Side-chain changes in a minibinder against UPF0102 protein EI427_09145

The starting design was a helical minibinder of 68 residues, modelled against the UPF0102 protein EI427_09145 from Flammeovirga. Its first helix lay against a target helix and neighbouring strand, with its second helix supporting the contact.

Target sequence: MRSINTTAQKRFGTNGENIASKYLIDKGYTLLKRNYKYSYNEIDIICKKDRFLVFVEVKTRSSNDFGFPENHVSKKQINNITNAAIHYMETNNNSNYLVRYDIISITYTSNTIDIKHIEDAFY

Starting binder sequence: SREIIYQMVALFIRLLRKGIGMSPSEASDLSEEDKQSIYDVLKGRYPDLTYEEMMEIFNEAAEAVKAQ

Here is the predicted structure of the unmutated complex.
Amino acid sequence: MRSINTTAQKRFGTNGENIASKYLIDKGYTLLKRNYKYSYNEIDIICKKDRFLVFVEVKTRSSNDFGFPENHVSKKQINNITNAAIHYMETNNNSNYLVRYDIISITYTSNTIDIKHIEDAFY
Amino acid sequence: SREIIYQMVALFIRLLRKGIGMSPSEASDLSEEDKQSIYDVLKGRYPDLTYEEMMEIFNEAAEAVKAQ
């Protein structure tokens, strides 16, 4: 009998990002990068739609998770996103885009996957 | 460049407001600690940026966010 190891657990995190990517494509976003890294900072998904360049954090949760509300952004998360986002913007021509940060929250229940997309729109 | 700094400051204002639950009209009410945190991140990437220059951009971006 084959042992099931931590590889399957790592695929849960990757599966969440795959779910978020498909959701964004279905909503008309163009995916530009996944797991974009600069130094110690990482952005899960970089995408665009219309005139928005969107930096996305993917959060996966179980239905029993008592963590912070998905609409709250910590100072650490802001710092991490900013360093990587600036590097991306300096290495790519993005002068015509409005910058946006989004959260996609994926909640696993026994029979369903709930996707909540929190847009941080700027007007 | 100044444009990237502007867009990152505007992003920070919106993200910090969301984390605190502030309305768009409250951008000028961000704490001095929050403003210092914005500067510290940007100075790490732009070592010639002064706090005064960052705050000029901050006030410009805060007005634009408020007007939306």

The binder's Ile4, Met8, Leu11, Phe12, Leu15 and Leu16 covered a largely nonpolar target surface that included Ile78, Ile86, Met89, Val99 and Tyr101. Binder Asp34 and Arg45 formed salt bridges with target Lys75 and Glu90, respectively. All structures and outcomes here were computed, not measured in an assay. Each variant was made from, and compared with, the best design so far, called the incumbent.

The first variant changed isoleucine 4 to tryptophan and alanine 64 to isoleucine. Ile4 had rested against target Met89 and Glu90, while Ala64 had no steady contact. Introducing the pair decreased predicted affinity. The binder could no longer be placed reliably. The bulky indole may have fitted poorly, but neither mutation was tested alone.

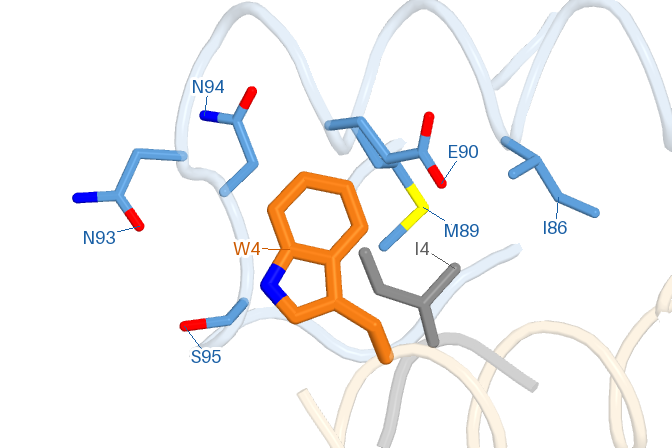
Isoleucine 4 (gray) to tryptophan (orange), with target residues including Met89 and Glu90 in blue. In every panel, a dashed line is a polar contact in that particular model; the discussion ignores those that don't recur across predictions.

Mutating methionine 8 to glutamine altered a residue that touched target Thr82, Ala85 and Ile86. This was a predicted setback, and it left the binding geometry uncertain. A polar amide probably suited this mostly nonpolar patch less well than methionine did.

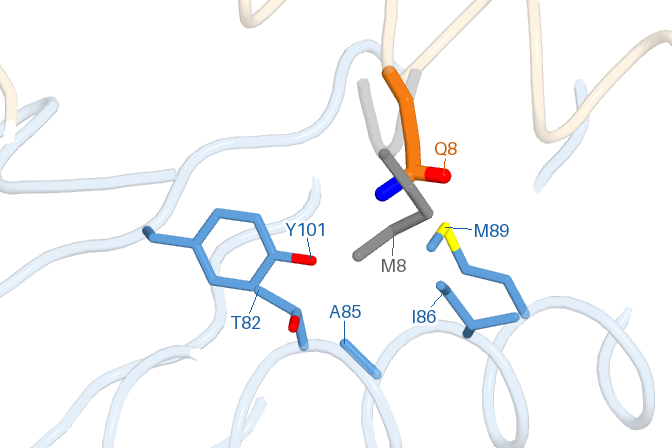
Methionine 8 to glutamine, beside target Thr82, Ala85 and Ile86.

Next came arginine 14 to leucine, at a residue hydrogen-bonded to the backbone of target Val99. In this variant, the modelled interaction was weakened. No dependable arrangement emerged, perhaps because leucine's side chain cannot form hydrogen bonds.

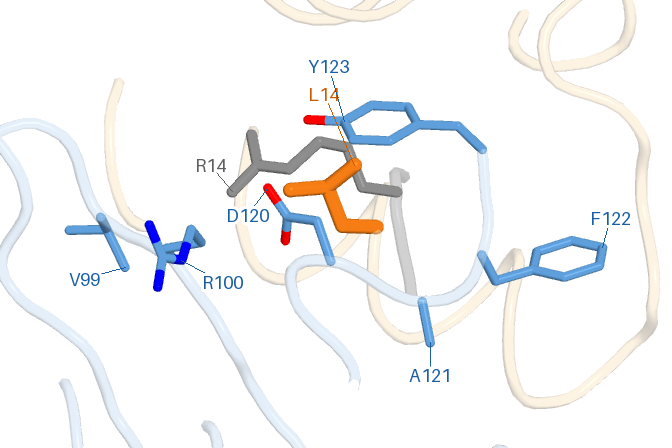
Arginine 14 to leucine, near target Val99, Arg100 and Asp120.

Glutamate 3 to alanine shortened a side chain that only grazed target Ser95. The mutation undermined the predicted interaction and left the binder's position in doubt. So faint a contact did not explain the loss.

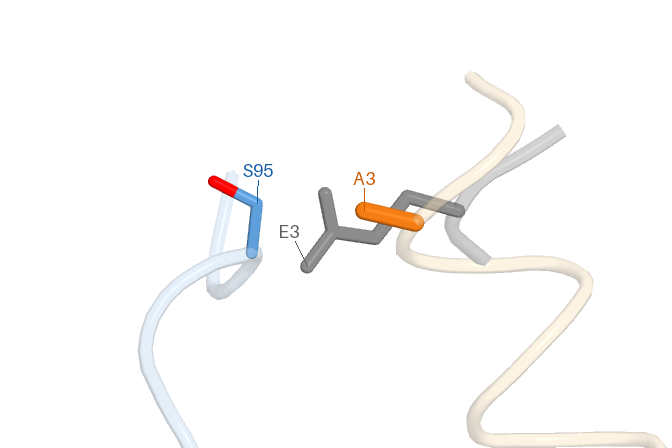
Glutamate 3 to alanine, beside target Ser95.

Glutamine 7 to phenylalanine was paired with tyrosine 46 to phenylalanine. Gln7 had touched target Val99, while Tyr46 lay against target Ile86 and hydrogen-bonded to Glu90. Against the incumbent, predicted binding was weaker, with no clear placement. Both mutations removed polar groups, and either could have been responsible.

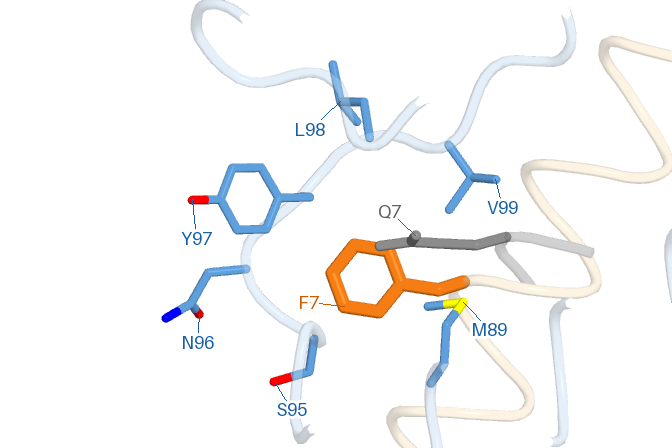
Glutamine 7 to phenylalanine, near target Met89, Tyr97 and Val99.

Methionine 8 to isoleucine was paired with isoleucine 20 to tyrosine. Met8 had covered target Thr82, Ala85 and Ile86, while Ile20 had no steady partner. Introducing both increased predicted affinity, and this variant became the incumbent. Ile8 met target Thr82, Ile86 and Met89, and binder Gln7 also reached Met89, but Tyr20 made no lasting contact. A branched hydrocarbon may have suited the patch, although the two mutations' effects could not be separated.

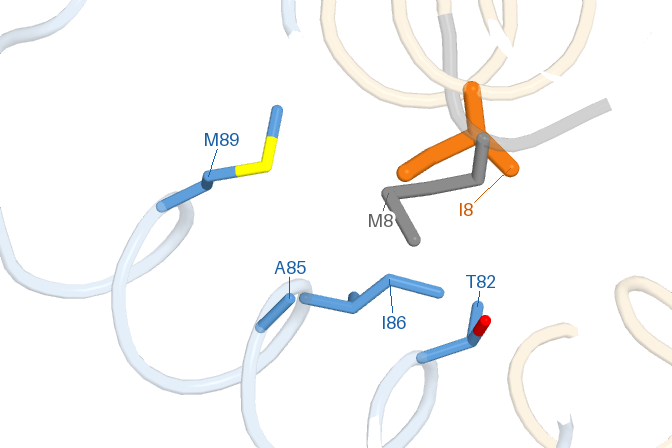
Methionine 8 to isoleucine, among target Thr82, Ala85, Ile86 and Met89.

Another variant combined glutamine 7 to tyrosine with glutamate 26 to glutamine. Gln7 now touched target Met89 and Val99 and hydrogen-bonded to the target backbone at Asn94 and Tyr97, whereas Glu26 had no steady contact. The pair was predicted to be a large setback, and no reliable complex resulted. Both aromatic replacements at position 7 had fared poorly, suggesting a preference for the slender amide, though each came with a second mutation.

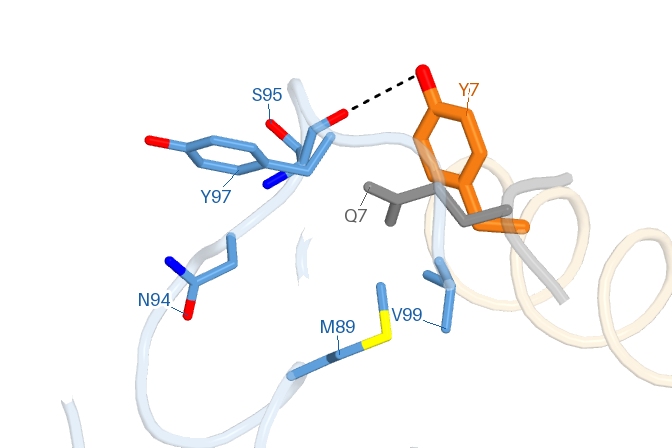
Glutamine 7 to tyrosine, near target Met89, Asn94, Tyr97 and Val99.

Valine 41 to asparagine changed a second-helix residue that sat against target Asn79 and Thr82. In this variant, the computed interaction was greatly weakened and its geometry unresolved. Valine probably supplied a snug nonpolar contact that an amide, which is costly to remove from water, could not replace.

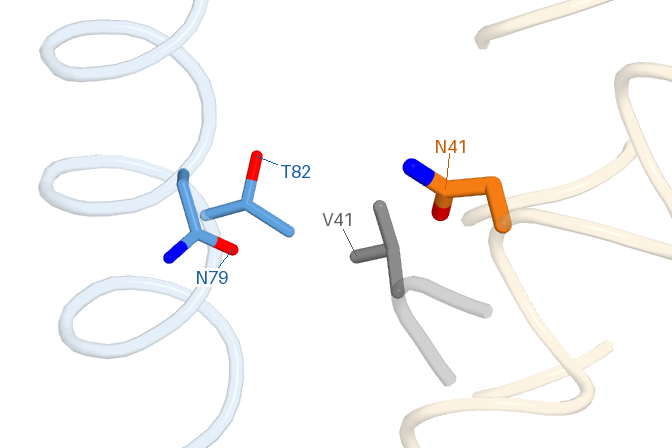
Valine 41 to asparagine, beside target Asn79 and Thr82.

Leucine 11 to tyrosine enlarged a residue lying on target strand residues Val99, Arg100 and Tyr101. The mutation severely undermined the predicted interaction. The binder found no convincing position, possibly because the longer, rigid ring had too little room.

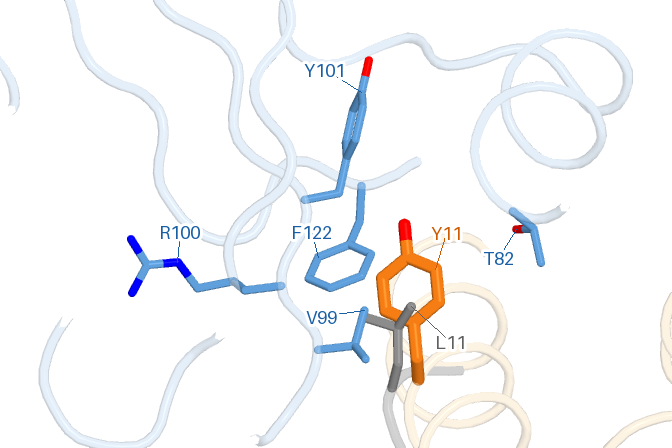
Leucine 11 to tyrosine, near target Val99, Arg100 and Tyr101.

Isoleucine 4 to valine came with arginine 14 to aspartate. Ile4 had touched target Met89 and Glu90, while Arg14 bonded to the target's Val99 backbone and now formed a salt bridge with its Asp120. Predicted binding was weaker than the incumbent's. The binder shifted: Val4 kept only Glu90, and Asp14 touched target Arg100 and hydrogen-bonded to the Tyr101 backbone. Binder Ile8 and Leu11 also lost some packing. Reversing the charge near Asp120 was a plausible cause, though the smaller valine may have contributed.

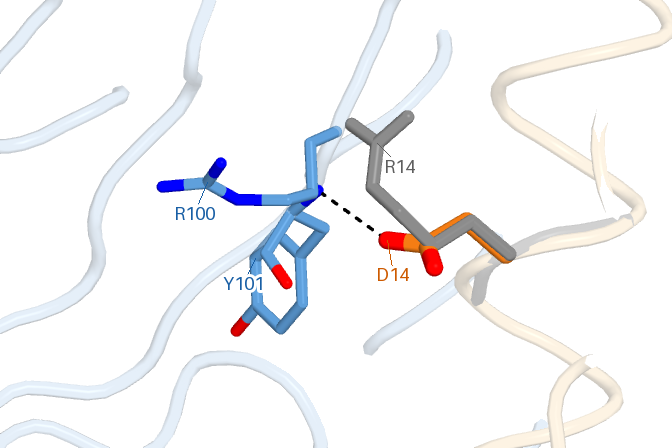
Arginine 14 to aspartate, near target Arg100 and Tyr101, with the old binder laid onto the new pose.

Arginine 14 to phenylalanine replaced the same partner of target Val99 and Asp120. Introducing it sharply decreased predicted affinity and left no trustworthy placement. Leucine, aspartate and phenylalanine all lack arginine's long, positively charged, hydrogen-bond-donating side chain, which this site appeared to need.

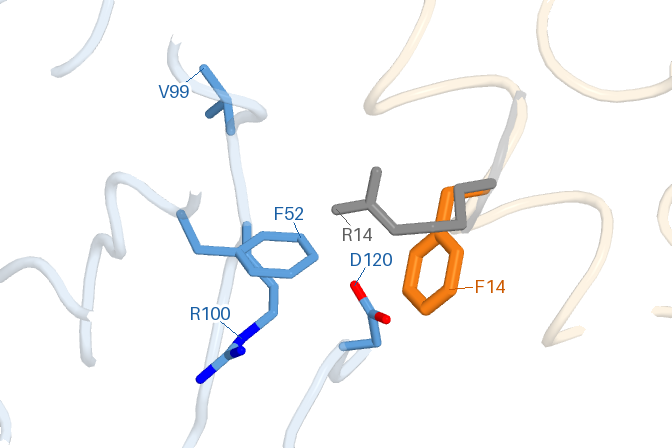
Arginine 14 to phenylalanine, near target Val99, Arg100 and Asp120, with the variant laid onto the earlier pose.

Glycine 19 to histidine added a side chain where the binder had only brushed target Phe122. This was a large predicted improvement, and it was carried forward. The binder shifted, with His19 hydrogen-bonding to the target's Val73 backbone and resting against its Ser74 and Lys75. Binder Gln7 exchanged a backbone bond at target Tyr97 for one at Val99, Ile8 traded target Thr82 and Met89 for Ala85, and Leu15 gained target Ile78. Histidine probably provided an anchor on the target loop that glycine could not reach.

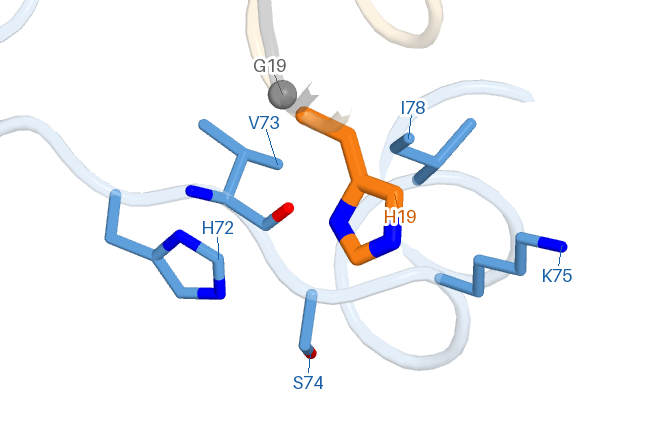
Glycine 19 to histidine, near target Val73, Ser74 and Lys75, with the old binder laid onto the new pose.

Lysine 18 to arginine kept the charge of a residue that skimmed target Asn71. In this variant, the predicted interaction was essentially preserved, and the incumbent stayed. Arg18 met target Val73 and binder Glu3 met target Ser95, but these contacts apparently added little.

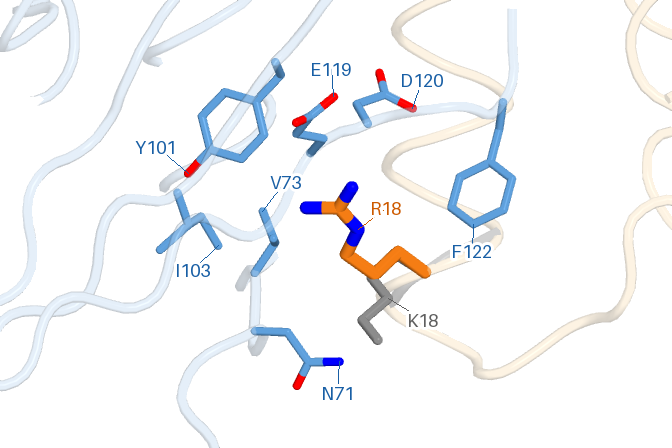
Lysine 18 to arginine, near target Asn71, Val73 and Asp120.

Leucine 15 to proline accompanied arginine 45 to leucine. Leu15 had contacted target Ile78, Ile81 and Tyr101, while Arg45 touched target Tyr38 and Ile86 and paired with Glu90. Together the mutations badly undermined the modelled interaction, leaving its geometry undefined. Proline may have distorted the first helix, but the lost salt bridge could also have mattered.

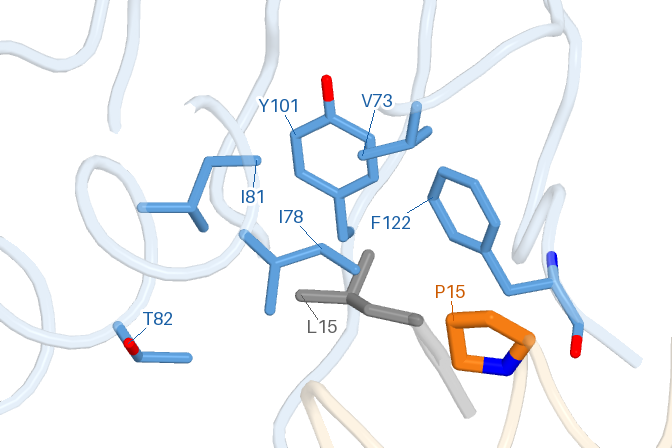
Leucine 15 to proline, near target Ile78, Ile81 and Tyr101, with the variant laid onto the earlier pose.

Aspartate 34 to glutamate lengthened the salt-bridge partner of target Lys75. Predicted binding was about equivalent, so the incumbent was retained. The bridge survived, suggesting that either acid could serve. Elsewhere, binder Glu3 gained target Ser95 and binder Leu11 lost target Val99.

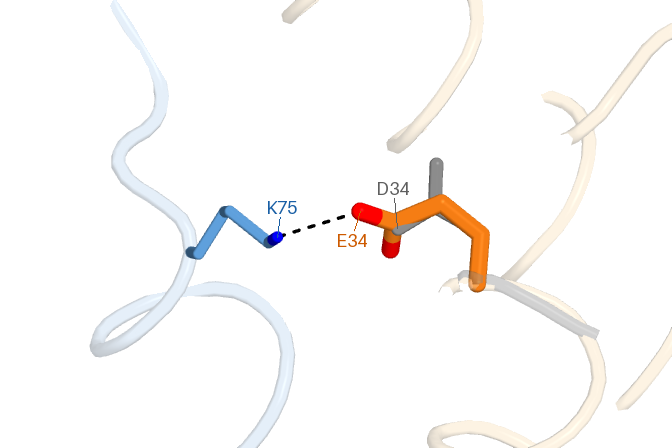
Aspartate 34 to glutamate, beside target Lys75.

Arginine 45 to histidine altered the residue that touched target Tyr38 and Ile86 and bridged to Glu90. Introducing it increased predicted affinity, giving a new incumbent. His45 gave up the salt bridge but kept Tyr38 and Ile86, adding packing and a hydrogen bond with target Asn83. The compact polar ring seemed to repay the lost charge pair with a bond that leucine could not have offered.

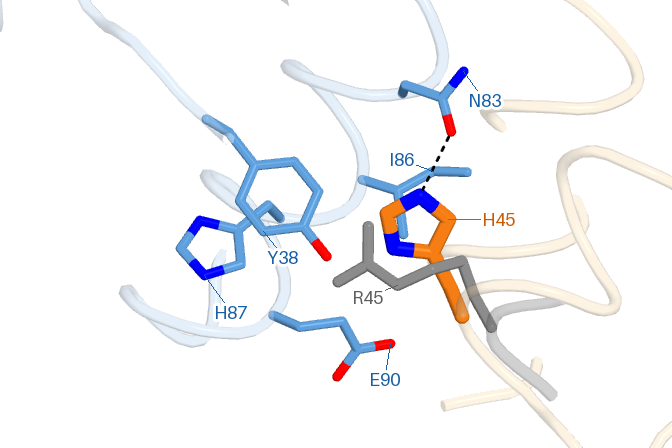
Arginine 45 to histidine, among target Tyr38, Asn83, Ile86 and Glu90.

Lysine 18 to methionine removed the charge from a residue that by now leaned on target Val73. The prediction was roughly a wash, and the incumbent stood. Met18 kept that contact, which probably depended on the side chain's nonpolar stem more than its tip.

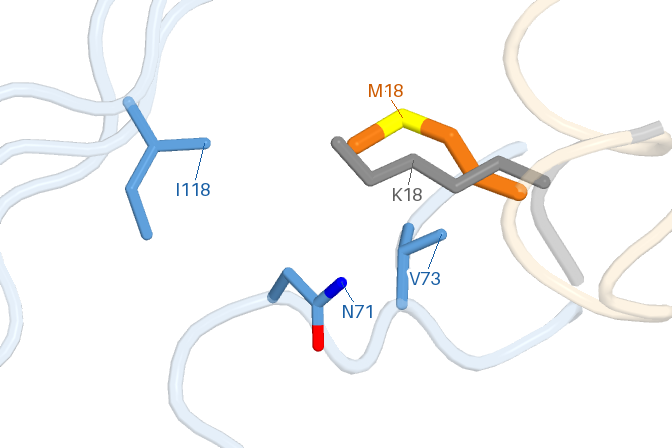
Lysine 18 to methionine, near target Asn71, Val73 and Ile118.

Tyrosine 20 to isoleucine restored the starting residue where Tyr20 now lay against target Lys75 and hydrogen-bonded to it. In this variant, the predicted interaction was weakened. Ile20 made no steady contact, although binder Leu15 gained target Val73 and Ile81, and His19 gained target His72. Tyrosine's reach and hydroxyl therefore appeared useful in this pose, even though it had lacked a partner when introduced.

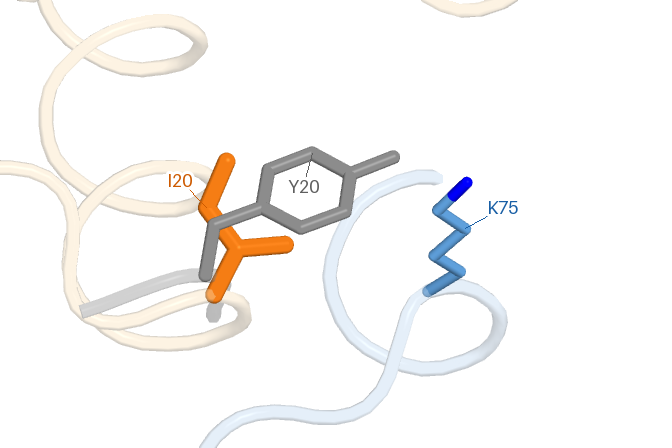
Tyrosine 20 to isoleucine, beside target Lys75.

The best design overall carried methionine 8 to isoleucine, glycine 19 to histidine, isoleucine 20 to tyrosine and arginine 45 to histidine. Its interface was confidently modelled, and its predicted binding was far better than the starting design's.

Final binder sequence: SREIIYQIVALFIRLLRKHYGMSPSEASDLSEEDKQSIYDVLKGHYPDLTYEEMMEIFNEAAEAVKAQ

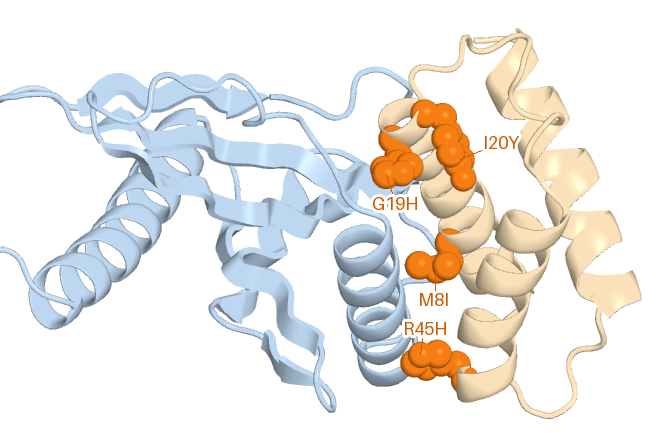
The final complex, with the target pale blue, the binder pale orange and side chains that differ from the start as orange spheres.

Against this target, the predictions favored a nonpolar helix face, with binder Ile4, Ile8, Phe12, Leu15 and Leu16 along the target helix from Ile78 to Glu90. Around it they favored polar anchors: Gln7 and Arg14 at the target's Val99 backbone, Arg14 also at its Asp120, His19 at its Val73 backbone, Tyr20 and an acid at position 34 by its Lys75, His45 at its Asn83, and Tyr46 at its Glu90. Binder position 18 accepted lysine, arginine or methionine. The predictions disfavored replacing Arg14, placing amides at positions 8 or 41, enlarging Leu11 to tyrosine and, for unclear reasons, trimming Glu3 to alanine. Aromatic rings at positions 4 or 7 and proline at 15 also looked unfavorable, though only paired mutations supported that caution.